# Swapping side chains on a nanobody against a gamma-glutamylcyclotransferase

The target was a gamma-glutamylcyclotransferase from Pseudomonadota, possibly a single domain of the protein.

Target sequence: MIPDTIFVYGTLRRDANSDMHQLLAKYAEFVDDATYQGKLYKVDYYPGAVPSDNPNDVVVQGEVYLLHQAEVALPLLDQYEEFGPEFPDPNEFIRKKQSVLLKNGRTVTAWVYIYNHPTEGLELIESANFIQQPL

Starting nanobody, numbered sequentially along the chain: QVQLVESGGGLVQAGGSLRLSCAASGFTSSTLWVHWYRQAPGKEREWVAAIQVDGGATHYADSVKGRFTISRDNAKNTVYLQMNSLKPEDTAVYYCNVIEFTGARSFKDYWGQGTQVTVSS

Predicted starting complex, target first:
Amino acid sequence: MIPDTIFVYGTLRRDANSDMHQLLAKYAEFVDDATYQGKLYKVDYYPGAVPSDNPNDVVVQGEVYLLHQAEVALPLLDQYEEFGPEFPDPNEFIRKKQSVLLKNGRTVTAWVYIYNHPTEGLELIESANFIQQPL
Amino acid sequence: QVQLVESGGGLVQAGGSLRLSCAASGFTSSTLWVHWYRQAPGKEREWVAAIQVDGGATHYADSVKGRFTISRDNAKNTVYLQMNSLKPEDTAVYYCNVIEFTGARSFKDYWGQGTQVTVSS
Repeated sequence: MIPDTIFVYGTLRRDANSDMHQLLAKYAEFVDDATYQGKLYKVDYYPGAVPSDNPNDVVVQGEVYLLHQAEVALPLLDQYEEFGPEFPDPNEFIRKKQSVLLKNGRTVTAWVYIYNHPTEGLELIESANFIQQPL
Repeated sequence: QVQLVESGGGLVQAGGSLRLSCAASGFTSSTLWVHWYRQAPGKEREWVAAIQVDGGATHYADSVKGRFTISRDNAKNTVYLQMNSLKPEDTAVYYCNVIEFTGARSFKDYWGQGTQVTVSS
């Protein structure tokens, strides 16, 4: 059985020093640093990643976690990201299975919160690494 | 001041029923997720069920689906866990846990003291 994993690239990362990372850490175990083929935009104090097929884009930096209790963790994360039918449509983020590349060279399928609003006018984070952003 | 008080535990024969209560007050936000966890002696704490108080969404661990029902009475600020068809392996201390979302991307985490459930064979 393949357990649920999640790729986080913003305020849920361990180095972001966010309260939500601490909640994630109760239900999840760090697997590895990872990258995602996408673009990272500054949305507000938090980033949003979108998929990209352009090989020249700087890959989005993030982390993969194994969810020990996905049935608890995913609804809480969905509340945090305001994803679901109880939130305004279109949801700002949607949770999708995506391919990510682990630092150890393996490709895995993980849950990712994908930014789901237009990106026109948003600042591109050129390093594609949120950790260098102020909190 | 936030207060979480569990009640309703006790000794029951296998096949019997109990209803646990979690009286939860003193929160400043209405966006609450209430969970029941349980911990048997010598074992890790195990998630059992969850309810989104405002929206009513419910979730269950596979081991309790069809036997346990989580519900809420918002007028009494109380969440219930109805436990039916109890088995000896349901024996544990049951804990109420509240996650209070206090704004966008902000939360607080609260735990009760626990209530003992003992299911005799």

All structures and binding outcomes here were computed, and none was measured in an experiment.

## I99T

The first candidate, with I99T in CDR3, was expected to be a much stronger binder than the starting nanobody. Ile99 had rested against the target's Leu76, whereas threonine formed a hydrogen bond with the target's Lys26. Nearby, the binder's His35 began to pack against and hydrogen-bond with target Tyr27, although the binder's Trp47 and Arg105 lost some packing. Threonine keeps isoleucine's branched shape but offers a hydroxyl, which probably suited the neighboring lysine. This candidate became the reference, the design against which further swaps were judged.

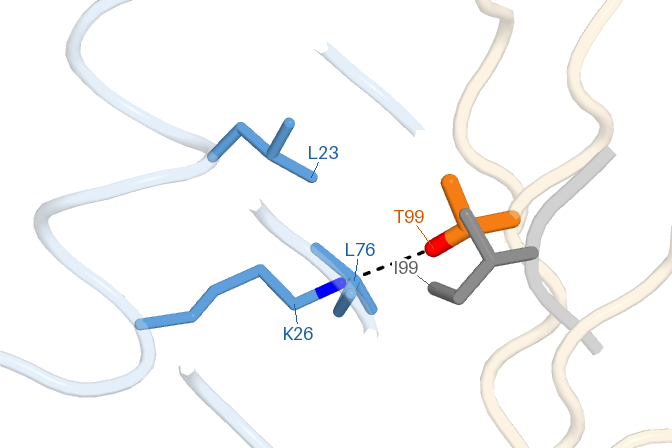
The I99T swap, with the old side chain in gray, the new one in orange and the target's Leu23, Lys26 and Leu76 in blue. Each close-up shows one of several predicted models, with close polar atoms joined by dashes; the text goes by what most predictions agree on, which may be fewer bonds.

## A104Y and F107V

Combining A104Y and F107V in CDR3 was predicted to be deleterious. Phe107 had covered the target's Met20, Leu23 and Tyr80, but the smaller valine reached only Met20. Tyr104 still lay against target Glu82, while its backbone hydrogen bond moved from that residue to target Tyr45. The binder's Arg105 also lost its backbone bond to target Tyr80. Poorer coverage of a hydrophobic patch was a plausible cause, though either swap could have contributed.

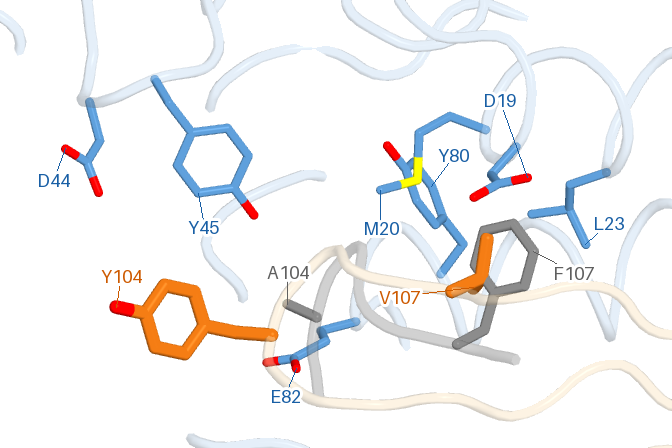
A104Y and F107V, with target residues including Met20, Leu23, Tyr45, Tyr80 and Glu82.

## F101L and R105L

The calculation strongly disfavored F101L together with R105L, both in CDR3, and could not place the candidate reliably on the target. In the reference, Phe101 sat against the target's Leu23, Leu76, Gln79 and Tyr80. Arg105 packed against target Tyr46 and Tyr80, shared a backbone hydrogen bond with Tyr80, and formed salt bridges with Glu81 and Glu92. The leucines removed an aromatic ring and a positive charge at once, so this pair could not show which loss mattered more.

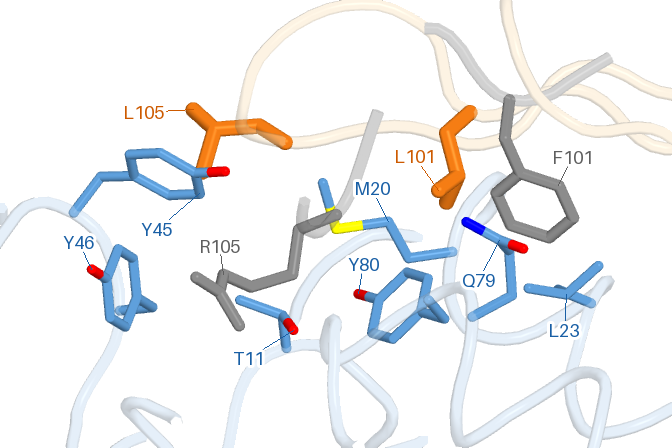
F101L and R105L laid onto the reference pose, with target residues including Leu23, Tyr46, Gln79 and Tyr80.

## T99V and A104G

With T99V and A104G in CDR3, the nanobody was predicted to bind worse. Valine is about the size of threonine but has no hydroxyl, and it gave up the bond to target Lys26 to lean on Leu76, as isoleucine had. The binder's His35 lost its hold on target Tyr27. Gly104 only grazed target Tyr45, whereas alanine had packed against Glu82 and bonded to it through the backbone. Lost hydrogen bonds and a more flexible loop may both have played a part.

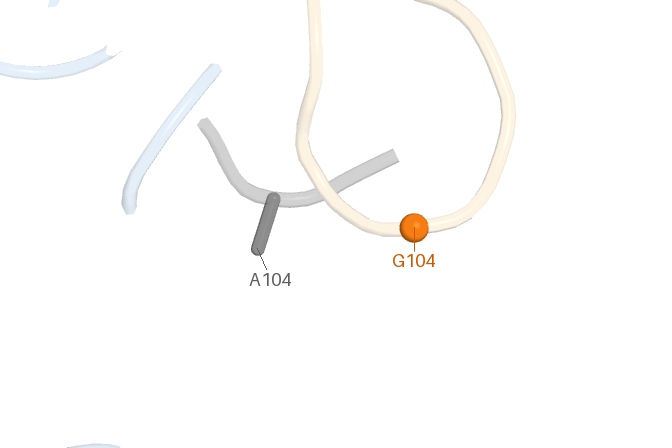
A104G, with the old binder laid onto the new pose and no target residue near enough to draw.

## T31L and D109Y

The candidate carrying T31L in CDR1 and D109Y in CDR3 was expected to be a weaker binder. Thr31 had packed against the target's Gln79, which leucine hardly reached. Tyr109 replaced a salt bridge to target Lys26 with packing along Gln22, Leu23 and Lys26 and a hydrogen bond to the Leu23 backbone. The binder's Thr99 also stopped bonding to Lys26. The added aromatic contact apparently did not make up for the combined losses.

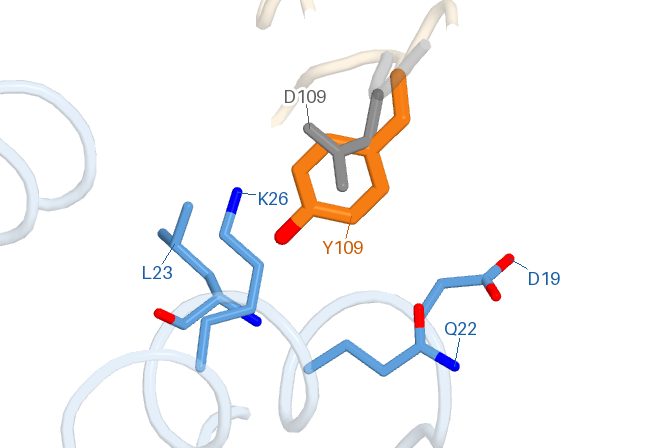
D109Y beside the target's Asp19, Gln22, Leu23 and Lys26.

## R105L

On its own, R105L was predicted to be highly deleterious, leaving no trustworthy binding pose. This swap was therefore enough to produce the kind of result seen when it accompanied F101L. Leucine can pack against aromatic rings, but it is shorter than arginine and uncharged. It could not have replaced the salt bridges to the target's Glu81 and Glu92, which suggested that hydrophobic contact was insufficient here.

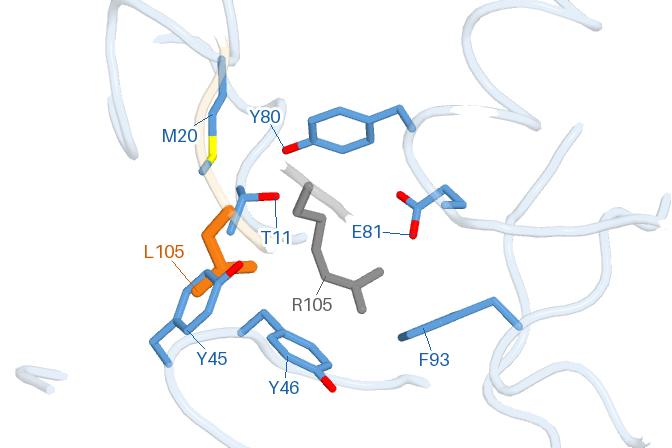
R105L laid onto the reference pose, with target residues including Tyr46, Tyr80, Glu81 and Phe93.

## G103A and R105N

Pairing G103A with R105N in CDR3 gave a candidate predicted to bind far worse, with an uncertain placement on the target. Gly103 had made only glancing contact with target Glu82, although adding a methyl group could have restricted the loop's backbone. Asparagine is polar, but it lacks the reach and charge that arginine brought to the target's glutamates. Losing arginine was the likelier cause, and the effect of G103A remained unknown.

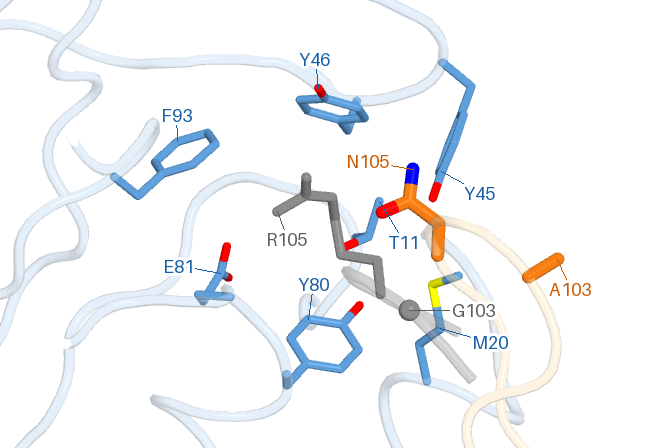
G103A and R105N laid onto the reference pose, with target residues including Tyr45, Tyr46, Tyr80 and Glu81.

## R105W

The single swap R105W was heavily disfavored by the calculation, and no dependable pose emerged. A large, flat ring might seem a good partner for the target's Tyr46 and Tyr80. Tryptophan, however, is rigid and neutral, while arginine could lie along those rings and still present a charge to Glu81 and Glu92. Bulk did not appear to substitute for that combination.

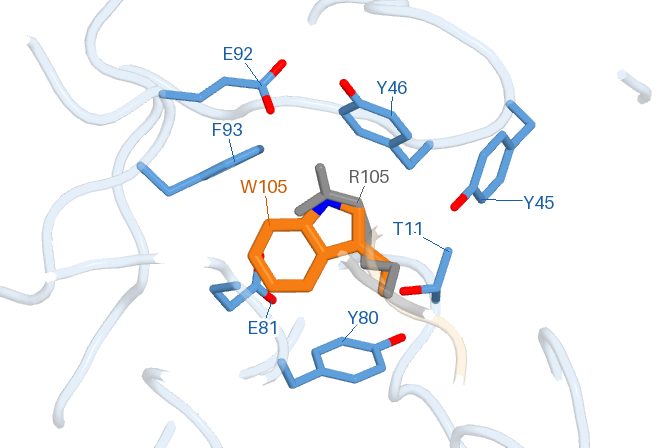
R105W laid onto the reference pose, with target residues including Tyr46, Tyr80, Glu81 and Glu92.

## F107P

F107P in CDR3 was expected to make a far weaker binder, and its position on the target could not be settled. The swap removed the ring that had covered the target's Met20, Leu23 and Tyr80. Proline also constrains the backbone and lacks an amide hydrogen, so it may have distorted the loop carrying the binder's Arg105. That could explain why the candidate with valine here had kept a pose and this one did not.

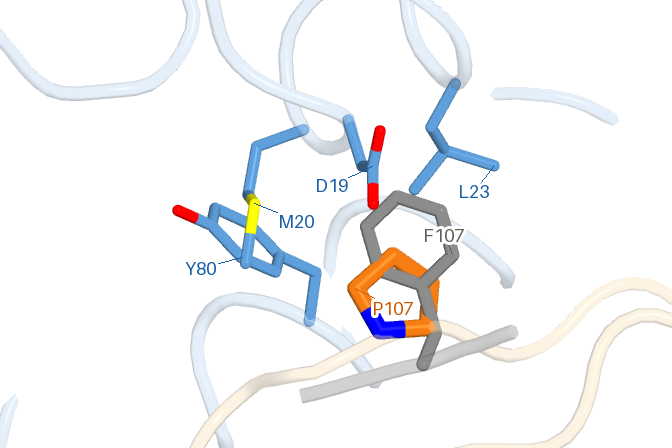
F107P near the target's Asp19, Met20, Leu23 and Tyr80.

## A104Y and R105M

The modelled interface deteriorated sharply with A104Y and R105M, to the point that no pose was credible. Methionine resembles arginine in length and flexibility but cannot form salt bridges with the target's Glu81 and Glu92. Tyrosine added bulk where Ala104 had met target Glu82, yet it had been compatible with a pose in an earlier candidate. Suspicion thus fell mainly on the missing charge, although this pair did not isolate it.

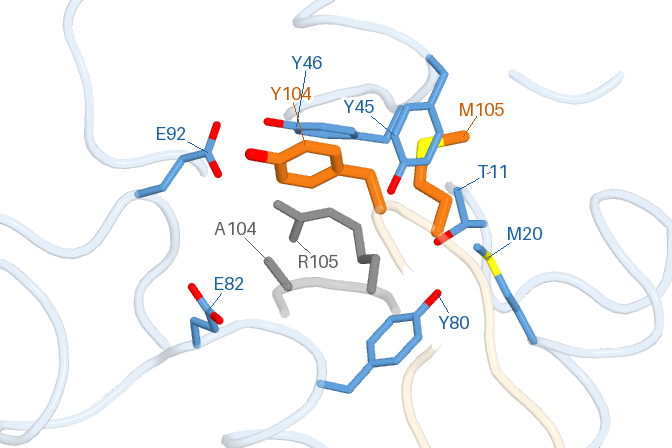
A104Y and R105M laid onto the reference pose, with target residues including Tyr46, Tyr80, Glu82 and Glu92.

## T31R and D109W

Together, T31R in CDR1 and D109W in CDR3 were predicted to be beneficial. Threonine had simply packed against target Gln79. Arg31 hydrogen-bonded to both its side chain and its backbone, formed a salt bridge with target Glu82 and lay against Phe87.

Trp109 traded the salt bridge to target Lys26 for packing on Gln22, Leu23 and Lys26, and the binder's Asn97 and Thr99 lost their bonds to that lysine. Arginine's reach toward an acidic loop was an attractive explanation for the gain, but the swaps were not tested separately. Both were carried into the new reference.

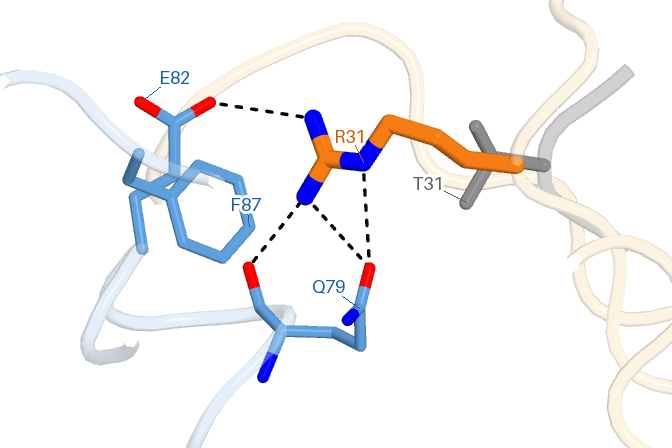
T31R with the target's Gln79, Glu82 and Phe87.

## R31H and F101I

A candidate with R31H in CDR1 and F101I in CDR3 was predicted to bind worse than the updated reference. Histidine, shorter and mostly neutral, kept a hydrogen bond to target Gln79 but lost the bond to its backbone, the Glu82 salt bridge and the Phe87 contact. Ile101 touched the same target residues as phenylalanine had in this reference: Leu76, Gln79 and Tyr80. The contacts pointed toward position 31, though a poorer fit of isoleucine could not be excluded.

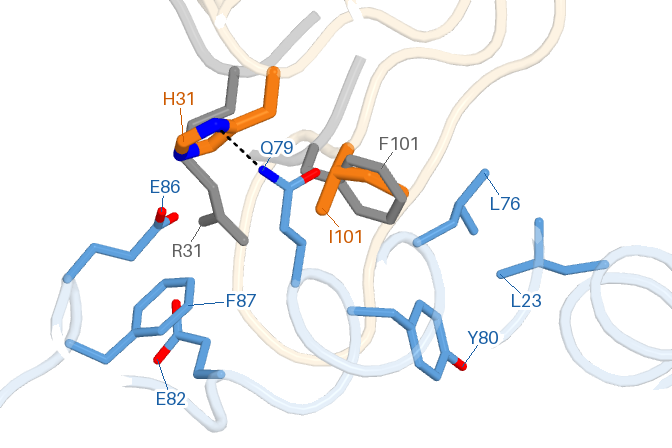
R31H and F101I, with target residues including Leu76, Gln79, Tyr80, Glu82 and Phe87.

## W33F and W109D

The modelled interface improved with W33F in CDR1 and W109D, which restored the original CDR3 residue. Phe33 kept tryptophan's packing against the target's Pro75 and Leu76 and extended it to Gln79. Asp109 gave up the broad aromatic contact and recovered the salt bridge to target Lys26. Elsewhere, the binder's Arg31 settled against target Glu82, and its Ala50 against Val72. A smaller ring may have seated better on the helix, or the restored charge pair may have helped. The candidate became the reference with both swaps.

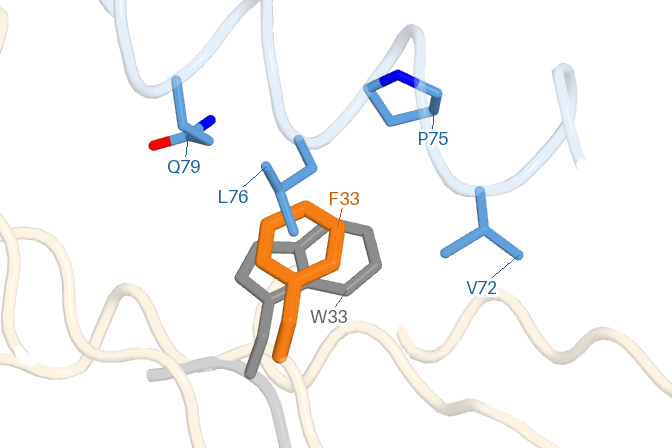
W33F against the target's Val72, Pro75, Leu76 and Gln79.

## T99I

Returning to isoleucine with T99I was disfavored by the calculation. In the reference, Thr99 was once again hydrogen-bonded to target Lys26, and isoleucine exchanged that bond for packing against Leu23. The binder's Arg31 also lost its packing on target Glu82. Threonine had now outperformed isoleucine in different sequence backgrounds, supporting the idea that a small polar group suited this position.

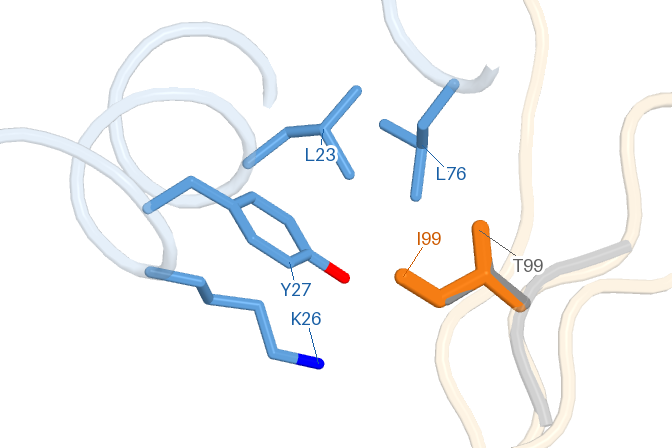
T99I among the target's Leu23, Lys26, Tyr27 and Leu76.

## Q52F and R105E

With Q52F in CDR2 and R105E in CDR3, the nanobody was expected to be a much weaker binder, and it had no convincing pose. Gln52 had only brushed the target's Pro75 and Gln79. Glutamate at position 105 reversed the charge facing target Glu81 and Glu92, presumably turning attraction into repulsion. That likely masked any effect of Phe52.

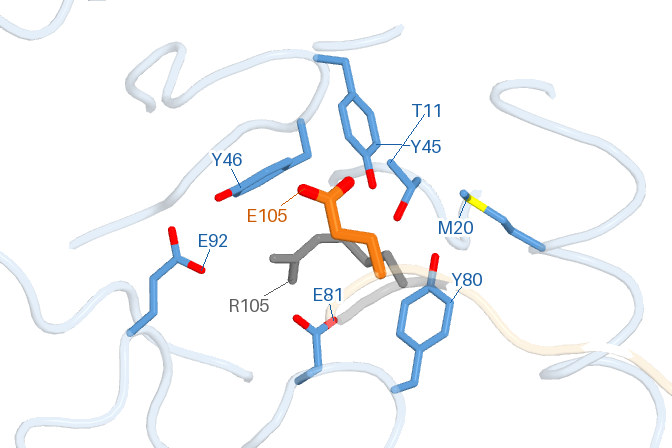
R105E laid onto the reference pose, with target residues including Tyr46, Tyr80, Glu81 and Glu92.

## A57D

A57D in CDR2 was predicted to be neutral. Neither alanine nor aspartate made lasting contact with the target, so the added charge probably faced solvent. The binder's His59 lost a hydrogen bond to the backbone of target Glu71, with no clear cost. The swap was not carried forward.

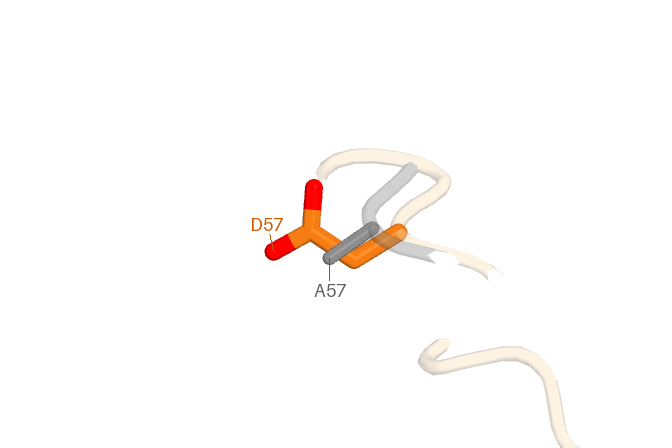
A57D, with no target residue close enough to be shown.

## The resulting nanobody

The best design overall differed from the start by T31R, W33F and I99T. It was predicted to bind far better than the starting nanobody, and its interface was modelled with confidence.

Final sequence: QVQLVESGGGLVQAGGSLRLSCAASGFTSSRLFVHWYRQAPGKEREWVAAIQVDGGATHYADSVKGRFTISRDNAKNTVYLQMNSLKPEDTAVYYCNVTEFTGARSFKDYWGQGTQVTVSS

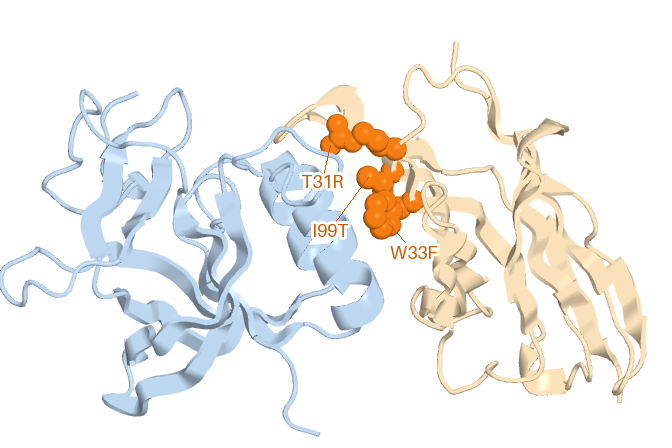
The whole final complex, with the target in pale blue, the binder in pale orange and the side chains that differ from the start as orange spheres.

## What the predictions favored against this target

The clearest preference was for arginine at binder position 105, where a long, positive side chain could lie against the target's Tyr46 and Tyr80 and pair with Glu81 and Glu92. Every candidate without it lost a reliable pose. The favored designs also came to include arginine at position 31, reaching the target's Gln79, Glu82 and Phe87, though that evidence came from paired swaps.

Around the target's Lys26 and Tyr27, the best model used polar partners from the binder: Thr99, supported by single swaps, along with Asn97, Asp109 and His35. Across the hydrophobic helix surfaces it used aromatic rings, with binder Phe33 on target Pro75 and Leu76, Phe101 on Leu23, Leu76 and Tyr80, and Phe107 on Met20, Leu23 and Tyr80. The binder's Trp47, Ala50 and His59 covered target Val72.

The predictions argued against replacing Arg105, putting proline at 107 or returning to isoleucine at 99. Smaller aliphatic residues at 101 or 107, and tyrosine or glycine at 104, appeared only in disfavored pairs and so warranted milder caution. Position 57 tolerated aspartate but gained nothing from it.